Fitting a minibinder to an aromatic surface of a C92 family amidase

An exposed patch of aromatic and aliphatic side chains poses a particular chemical problem. A binder must displace water from an uneven, greasy surface while accommodating the charged residues and loop backbone around it. The site considered here belongs to a permuted papain-like amidase of the YaeF/YiiX, C92 family from Acetoanaerobium, and the binder is a helical protein of 65 residues.

Target sequence: MKQQYIYLVFTKTGTWLSRTLNFFENSDYIHVSLGLDNPLNNLYSFGRTNPSNPFSGGFVVEDLSEGIYKRFEDTSLCIYRLKVTEKQYYILRKKISPFIISKHSYRYNFIGLFGLWFNLPVNRSFHFFCSQFVSLALTQAGIYRPQKAFGLIKPCDLLQIKALELVYKGTIKSYINEKSYAIEA

Starting binder sequence: MSEEDEEDEEDREIIRILIRKLARLYVKHMEKNPVEGEILLKFFKAEMDKDDYEYFMEYVKKLQQ

Structure prediction before any mutation:
Amino acid sequence: MKQQYIYLVFTKTGTWLSRTLNFFENSDYIHVSLGLDNPLNNLYSFGRTNPSNPFSGGFVVEDLSEGIYKRFEDTSLCIYRLKVTEKQYYILRKKISPFIISKHSYRYNFIGLFGLWFNLPVNRSFHFFCSQFVSLALTQAGIYRPQKAFGLIKPCDLLQIKALELVYKGTIKSYINEKSYAIEA
Amino acid sequence: MSEEDEEDEEDREIIRILIRKLARLYVKHMEKNPVEGEILLKFFKAEMDKDDYEYFMEYVKKLQQ
């Protein structure tokens, strides 16, 4: 029987705003992204769309071997996988498609970060922060049952999913080197 | 009124509660550090919807009286 997995990818990378306003969470990881086929690239989340512009933010498709992650190779990385049914996988892909198609219509929910700080679950049309997006998508696919409003879900809450299977824990640099070595072998 | 309209009103009320908290934060920052206060104001103007920013400014004026 072929096993179907999806991936949750956690990093310590965050927005400059969360650092400036002390929006640090208690966990070591402040960013989460969703991988459907593999945990290396095509990671779906919400984050800064232009690293040089503090007012930029929206839906992002990330690659651990490229861009900002290549410059911050020593960043902590934790990768988990979740076993899902083919139906759950299909529904999840369908739920992500509108974000890909209408990418420029979505913005990062910066006001929602303030809401999170004040324990107020802020819902704004076309606005999400990373864990708000991931938890919503997983819930809509029947993979996750949230214990609080989506506007209050942090990356550390997603780490509490009991069905998670650890795939990797270390630095981005070490992960990329392992993939390069495996190809040579 | 539909269920969607009721949820929208609840969402707006939560946002209004947050806006009042942000207005208090802004007034305190402006008194202690006007440079940081101006940075916060520009950020709120850029990120809040027009109606929300207008409500924010009305509440700021109320707090400063």
């Amino acid at each position: 029987m072929k096993q179907q997995y999806i991936y949750l990818v956690f990093t310590k990378t965050g927005t400059w705003l969360s650092r400036t306003l002390n929006f640090f969470e208690n966990s070591d990881y402040i960013h989460v992204s969703l991988g459907l086929d593999n945990p290396l690239n095509n990671l779906y989340s919400f984050g800064r769309t232009n690293p040089s512009n503090p007012f930029s933010g929206g839906f992002v498709v990330e690659d651990l071997s490229e861009g900002i992650y290549k410059r911050f190779e020593d960043t902590s990385l934790c990768i988990y996988r979740l076993k899902v049914t083919e139906k759950q996988y299909y529904i999840l892909r369908k739920k992500i498609s509108p974000f890909i198609i209408s990418k420029h219509s979505y913005r990062y929910n910066f006001i929602g970060l303030f809401g999170l700080w004040f324990n107020l679950p802020v819902n704004r049309s076309f606005h999400f922060f990373c864990s708000q997006f991931v938890s919503l998508a997983l819930t809509q696919a029947g993979i996750y049952r949230p214990q609080k409003a989506f506007g209050l879900i942090k990356p550390c809450d997603l780490l509490q999913i009991k069905a998670l299977e650890l795939v990797y824990k270390g630095t981005i640099k070490s992960y990329i080197n392992e993939k390069s070595y495996a190809i040579e072998a | 009124m539909s269920e969607e309209d009721e949820e929208d009103e609840e969402d707006r009320e939560i946002i209004r509660i947050l806006i009042r908290k942000l207005a208090r934060l802004y007034v305190k920052h402006m008194e202690k550090n006007p440079v940081e206060g101006e940075i916060l104001l520009k950020f709120f103007k850029a990120e809040m919807d027009k109606d929300d920013y207008e409500y924010f400014m009305e509440y700021v004026k109320k707090l400063q009286q």

The structures and all effects on binding are computed predictions, and none has been measured. Each design is made from, and compared with, the current lead, which at first is the starting binder. Substitutions always refer to the binder.

The first design is I14W/F43Y. In the binder's first helix, I14 rests on target L120 and P121, while F43 in the second helix lies against target F55 and F110. Predicted binding is greatly reduced, and no reliable pose emerges. Both side chains grow, so crowding is plausible, but neither can be blamed separately.

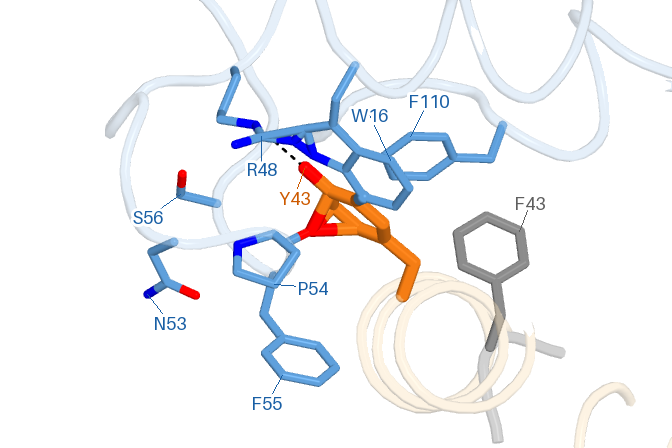
F43Y near target P54, F55 and F110, with the old side chain gray, the new one orange and target residues blue, as in all close-ups. These views use one predicted model apiece and draw its polar contacts as dashes; a bond that most other predictions lack is treated as absent in the text.

E47R reverses a charge in the second helix, where the glutamate touches target F110 and I111 and makes a backbone hydrogen bond with R124. The design ranks lower. The arginine hydrogen-bonds to the backbone of target P54 and S56, forms a backbone hydrogen bond with R107 and still touches F110, but the binder shifts. Its D11, I14 and I17 lose contacts with target N123, P121 and L120, which may outweigh the gains made elsewhere.

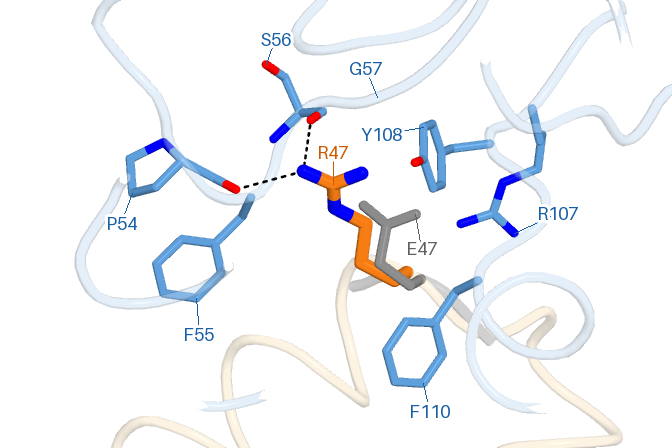
E47R among target P54, S56, R107 and F110, with the old binder laid onto the new pose.

F43W/D49A enlarges the ring lying on target F55 and F110 and removes a loop aspartate that forms a salt bridge with R124. This design ranks far lower, with no dependable placement on the target. The bulky indole, the lost charge pair or both could be responsible.

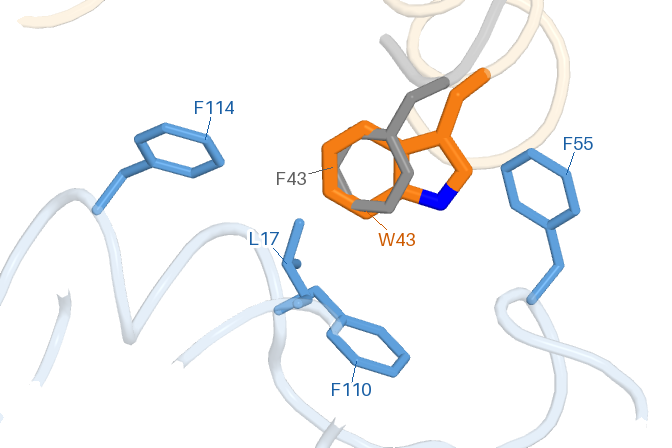
F43W near target F55, F110 and F114, with the variant laid onto the earlier design's pose.

In L40I/D49V, the aspartate paired with target R124 changes along with a second-helix leucine that has no steady target contact. Predicted binding again falls sharply, and the pose is uncertain. Loss of the aspartate is common to this design and the previous one, which implicates the salt bridge without isolating it.

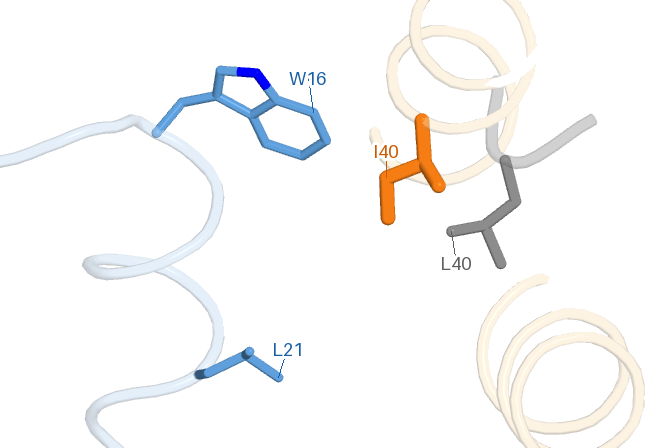
L40I beside target W16 and L21.

L18V/F43I shrinks two hydrophobic residues. Binder L18 sits among target I111, F114, G115, F118 and L120, and F43 covers F55 and F110. Predicted binding is improved, and this design becomes the current lead. The valine keeps all of the leucine's partners, while the isoleucine retains only F110. The pose shifts, bringing binder L25 onto target W117 and F118 and binder I15 onto R124, although I14 and E47 give up some contacts. Smaller side chains may let the helices settle more favorably, but the credit belongs to the pair.

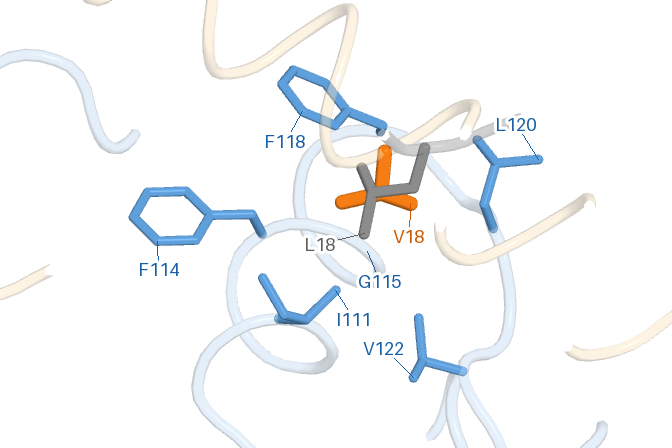
L18V among target I111, F114, G115, F118 and L120.

D49Y replaces the loop aspartate, which now forms salt bridges with both R107 and R124 of the target. Predicted binding is reduced. The tyrosine only grazes target R107, S125 and H127, and binder L25 leaves W117 and F118. A neutral ring cannot balance the arginines, and lost charge pairing would also fit the earlier alanine and valine variants.

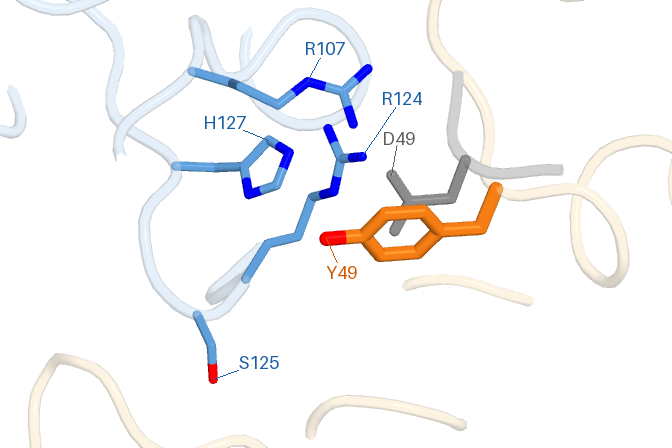
D49Y near target R107, R124, S125 and H127.

F44Q puts an amide in place of a second-helix ring that stacks against target F110 and F114. The result ranks far lower. Glutamine makes only marginal contact with F114, and binder L25 and E47 also lose interactions. This aromatic patch probably needs a broad, nonpolar partner.

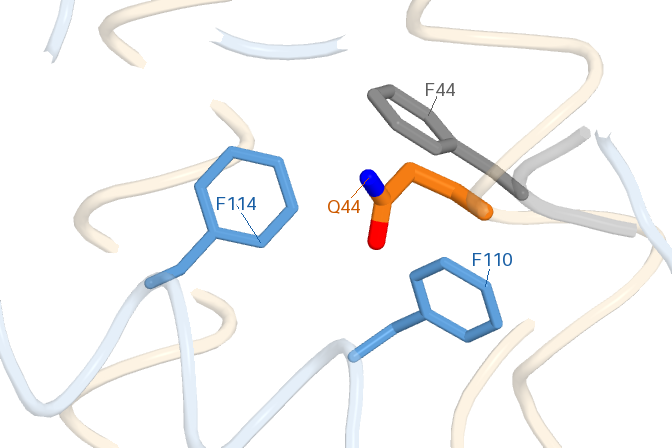
F44Q facing target F110 and F114.

E47R is next made in the current lead, where the glutamate forms a salt bridge with target R48, makes a backbone hydrogen bond with R107 and touches F110. Here the design ranks higher and is carried forward. The arginine hydrogen-bonds to the backbone of target P54 and F55 and lies against F55 and F110, while binder I19 gains I111 and binder I43 gains F55. Arginine suits such a spot because it can donate hydrogen bonds to carbonyls while lying along rings. The contrast with its earlier outcome suggests that the benefit depends on the fit created by L18V/F43I.

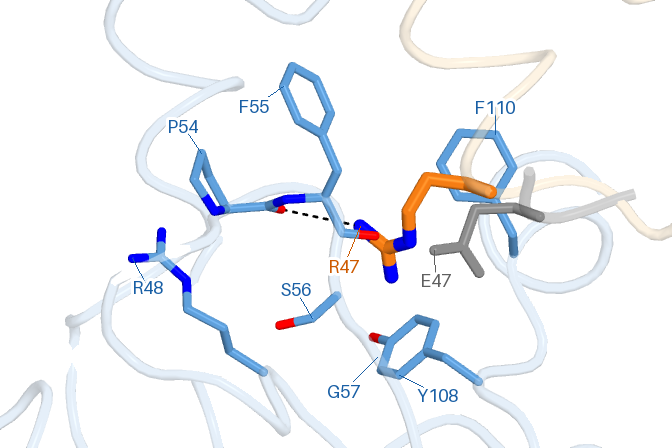
E47R among target R48, P54, F55 and F110.

F44Y adds a hydroxyl to the ring that now touches target F23, F110 and F114. Predicted binding is greatly reduced. Of these partners, tyrosine keeps only F110. Taken with the glutamine result, this suggests that the position tolerates polar groups poorly, even on an aromatic ring.

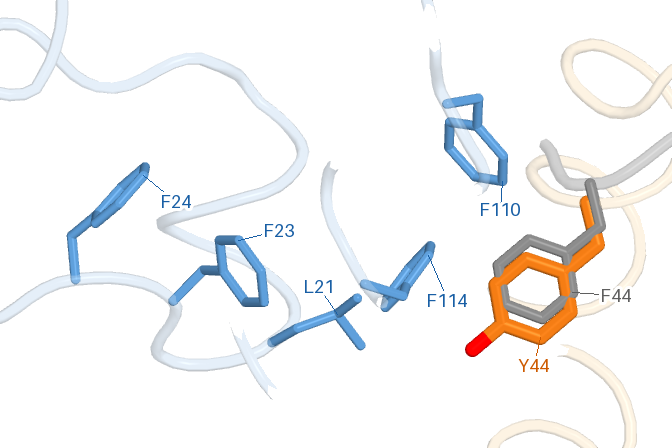
F44Y near target F23, F110 and F114.

K21Q alters a first-helix lysine that lies across target F118 and L120. The design ranks lower, with glutamine reaching F118 alone. Since the lysine makes no salt bridge, its value may lie in its long hydrocarbon stem, which can cover nonpolar surface while leaving the charge in water.

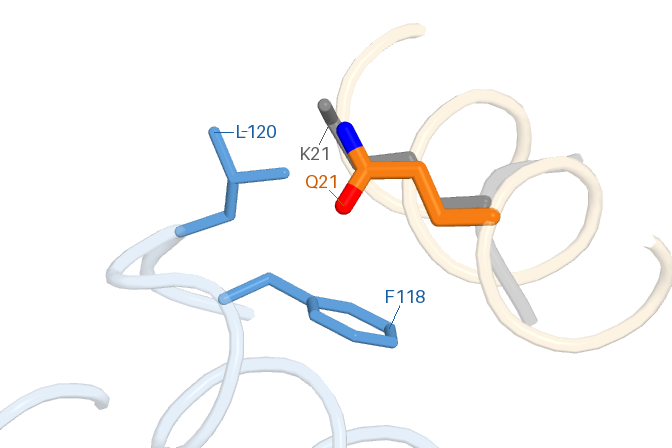
K21Q beside target F118 and L120.

D11V exchanges an aspartate early in the first helix, which touches and hydrogen-bonds to target N123. Predicted binding is improved, and the substitution joins the current lead. Valine gives up the hydrogen bond and rests against target R124. A hydrogen bond at the edge of an interface competes with water and may be worth less than nonpolar contact with an arginine's stem.

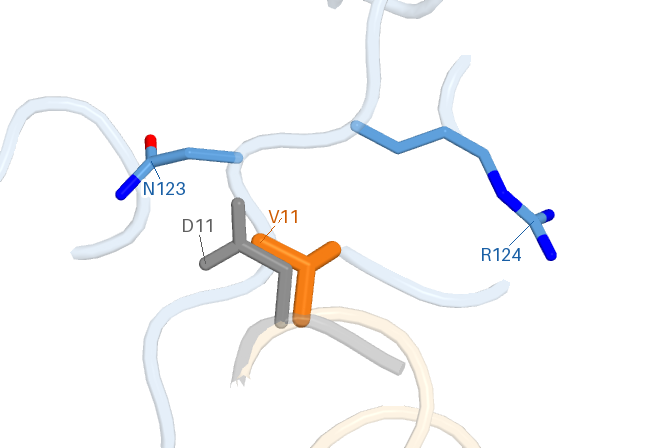
D11V beside target N123 and R124.

I39K introduces a charge in the second helix, where the isoleucine contacts target L21. It ranks far below the current lead. The lysine finds no steady partner, and binder H29 and E36 lose contacts with target N22 and L21. The isoleucine appears to help hold this whole edge of the interface in place.

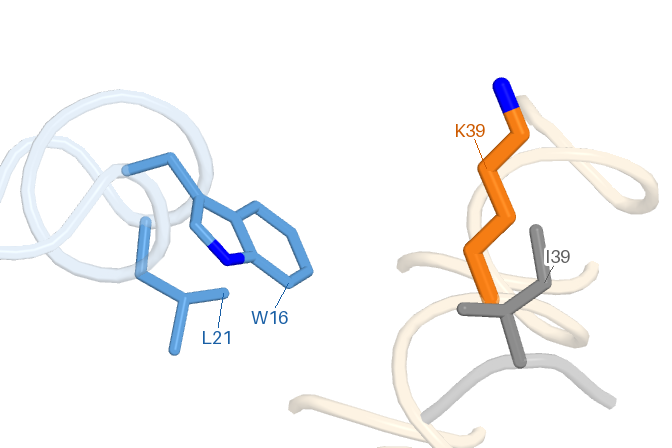
I39K near target W16 and L21.

E7D shortens an acidic residue in a loop near the binder's N-terminus, with no lasting contact to the target. Predicted binding is essentially unchanged, and the substitution is not kept. The aspartate is equally unengaged, as might be expected for a conservative exchange outside the interface.

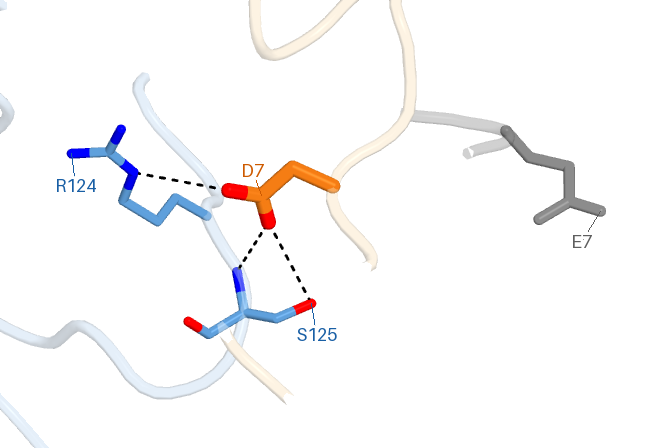
E7D with target R124 and S125, the old binder laid onto the new pose.

D5T/F44Y combines a change at a loop aspartate lacking steady contacts with a change to the ring on target F110 and F114. The design ranks far lower. T5 stays unengaged and Y44 keeps both aromatic partners, but binder L22 and L25 lose target F23, and binder H29 loses N22. Because F44Y alone was similarly costly in an earlier lead, the hydroxyl is the likelier cause, perhaps by disturbing neighboring packing.

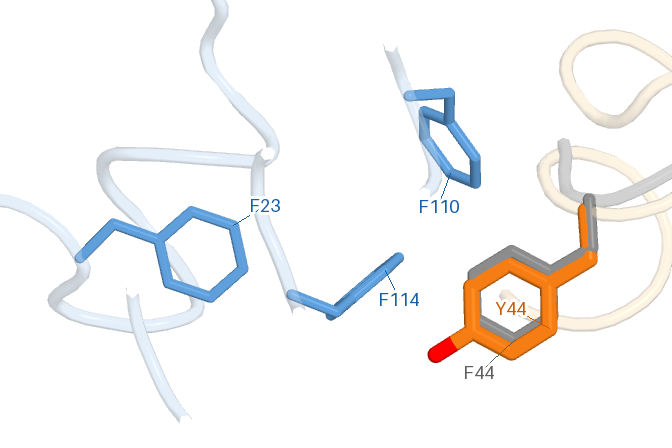
F44Y among target F23, F110 and F114.

I14Q/L40E makes two hydrophobic positions polar: binder I14 touches target L120, and binder L40 now lies on F23 and F24. Predicted binding is reduced. The glutamine only brushes target P121, and the glutamate scarcely reaches T20 and F23. Binder I17, H29 and E36 lose contacts too. Either substitution could weaken the cover over nonpolar surface.

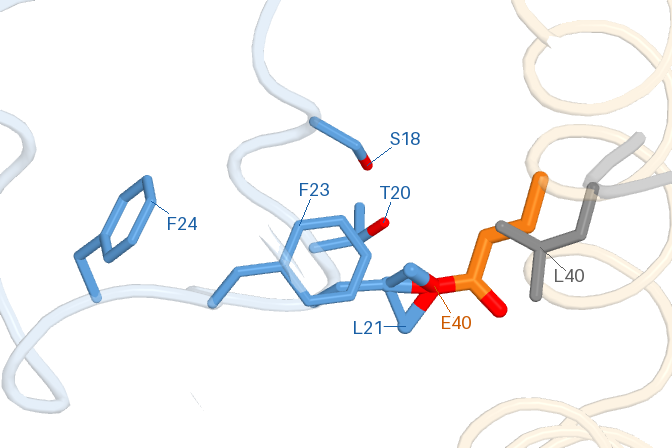
L40E, made together with I14Q, near target T20, L21, F23 and F24.

L40E on its own replaces the same leucine on target F23 and F24. It also ranks lower. The glutamate leaves both rings for target L21, and binder L22, H29 and E36 lose contacts in that region. A carboxylate is probably a poor match for these phenylalanines. This substitution suffices to lower the ranking, so the effect of I14Q remains unresolved.

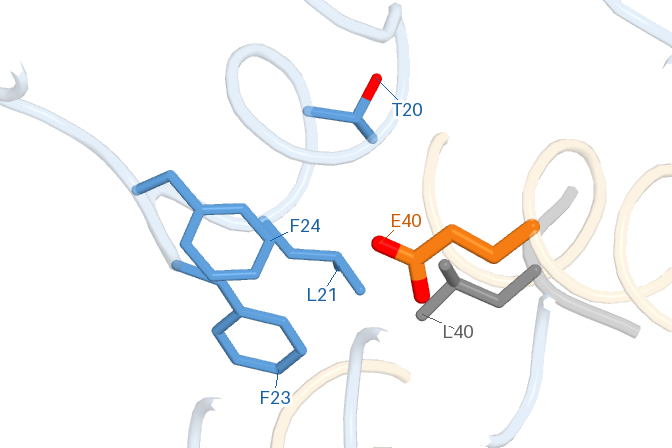
L40E beside target T20, L21, F23 and F24.

R12N/A46V changes a first-helix arginine without a steady partner and a second-helix alanine touching target F55. Predicted binding is about the same, and the current lead stands. N12 remains unengaged and V46 still touches F55, so the added bulk seems to be tolerated without reaching a new partner.

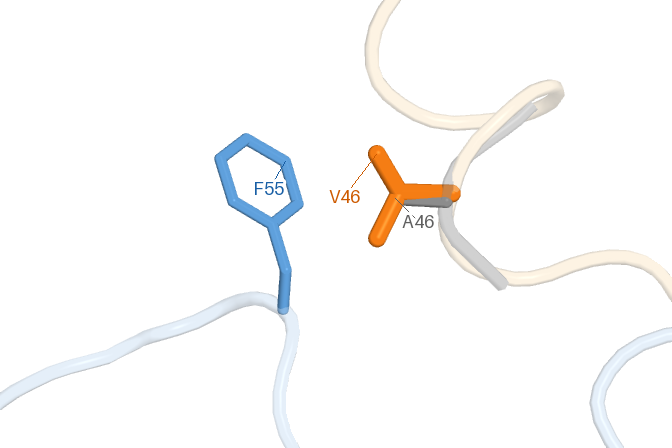
A46V against target F55.

The best design overall is therefore D11V/L18V/F43I/E47R, which ranks far higher than the starting binder and has a confidently predicted interface.

Final binder sequence: MSEEDEEDEEVREIIRIVIRKLARLYVKHMEKNPVEGEILLKIFKARMDKDDYEYFMEYVKKLQQ

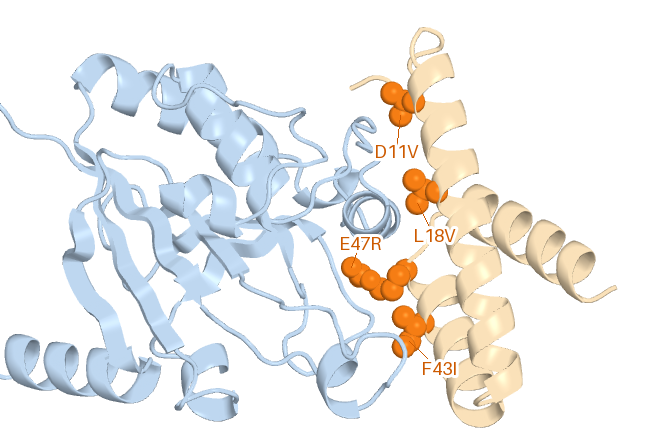
The final complex, with the target pale blue, the binder pale orange and side chains that differ from the start shown as orange spheres.

For this target, the predictions favor a closely fitted hydrophobic core. Binder position 44 is best served by phenylalanine against target F110 and F114. Compact branched residues are favored as a pair at 18 and 43, with valine among target I111, F114, F118 and L120, and isoleucine against target L17 and F55. Binder positions 39 and 40 need aliphatic side chains to cover target L21, F23 and F24. At the rim, the predictions favor valine at 11 against target R124, a long lysine at 21 over F118 and L120, and aspartate at 49 to pair with R107 and R124. Arginine at 47, bonding to the target backbone at F55, is favored only in designs that already have the smaller residues at 18 and 43. The changes to avoid are polar groups at 44, charges at 39 and 40, and loss of the acid at 49. Larger rings at 43 are also suspect, although they appear only alongside other substitutions.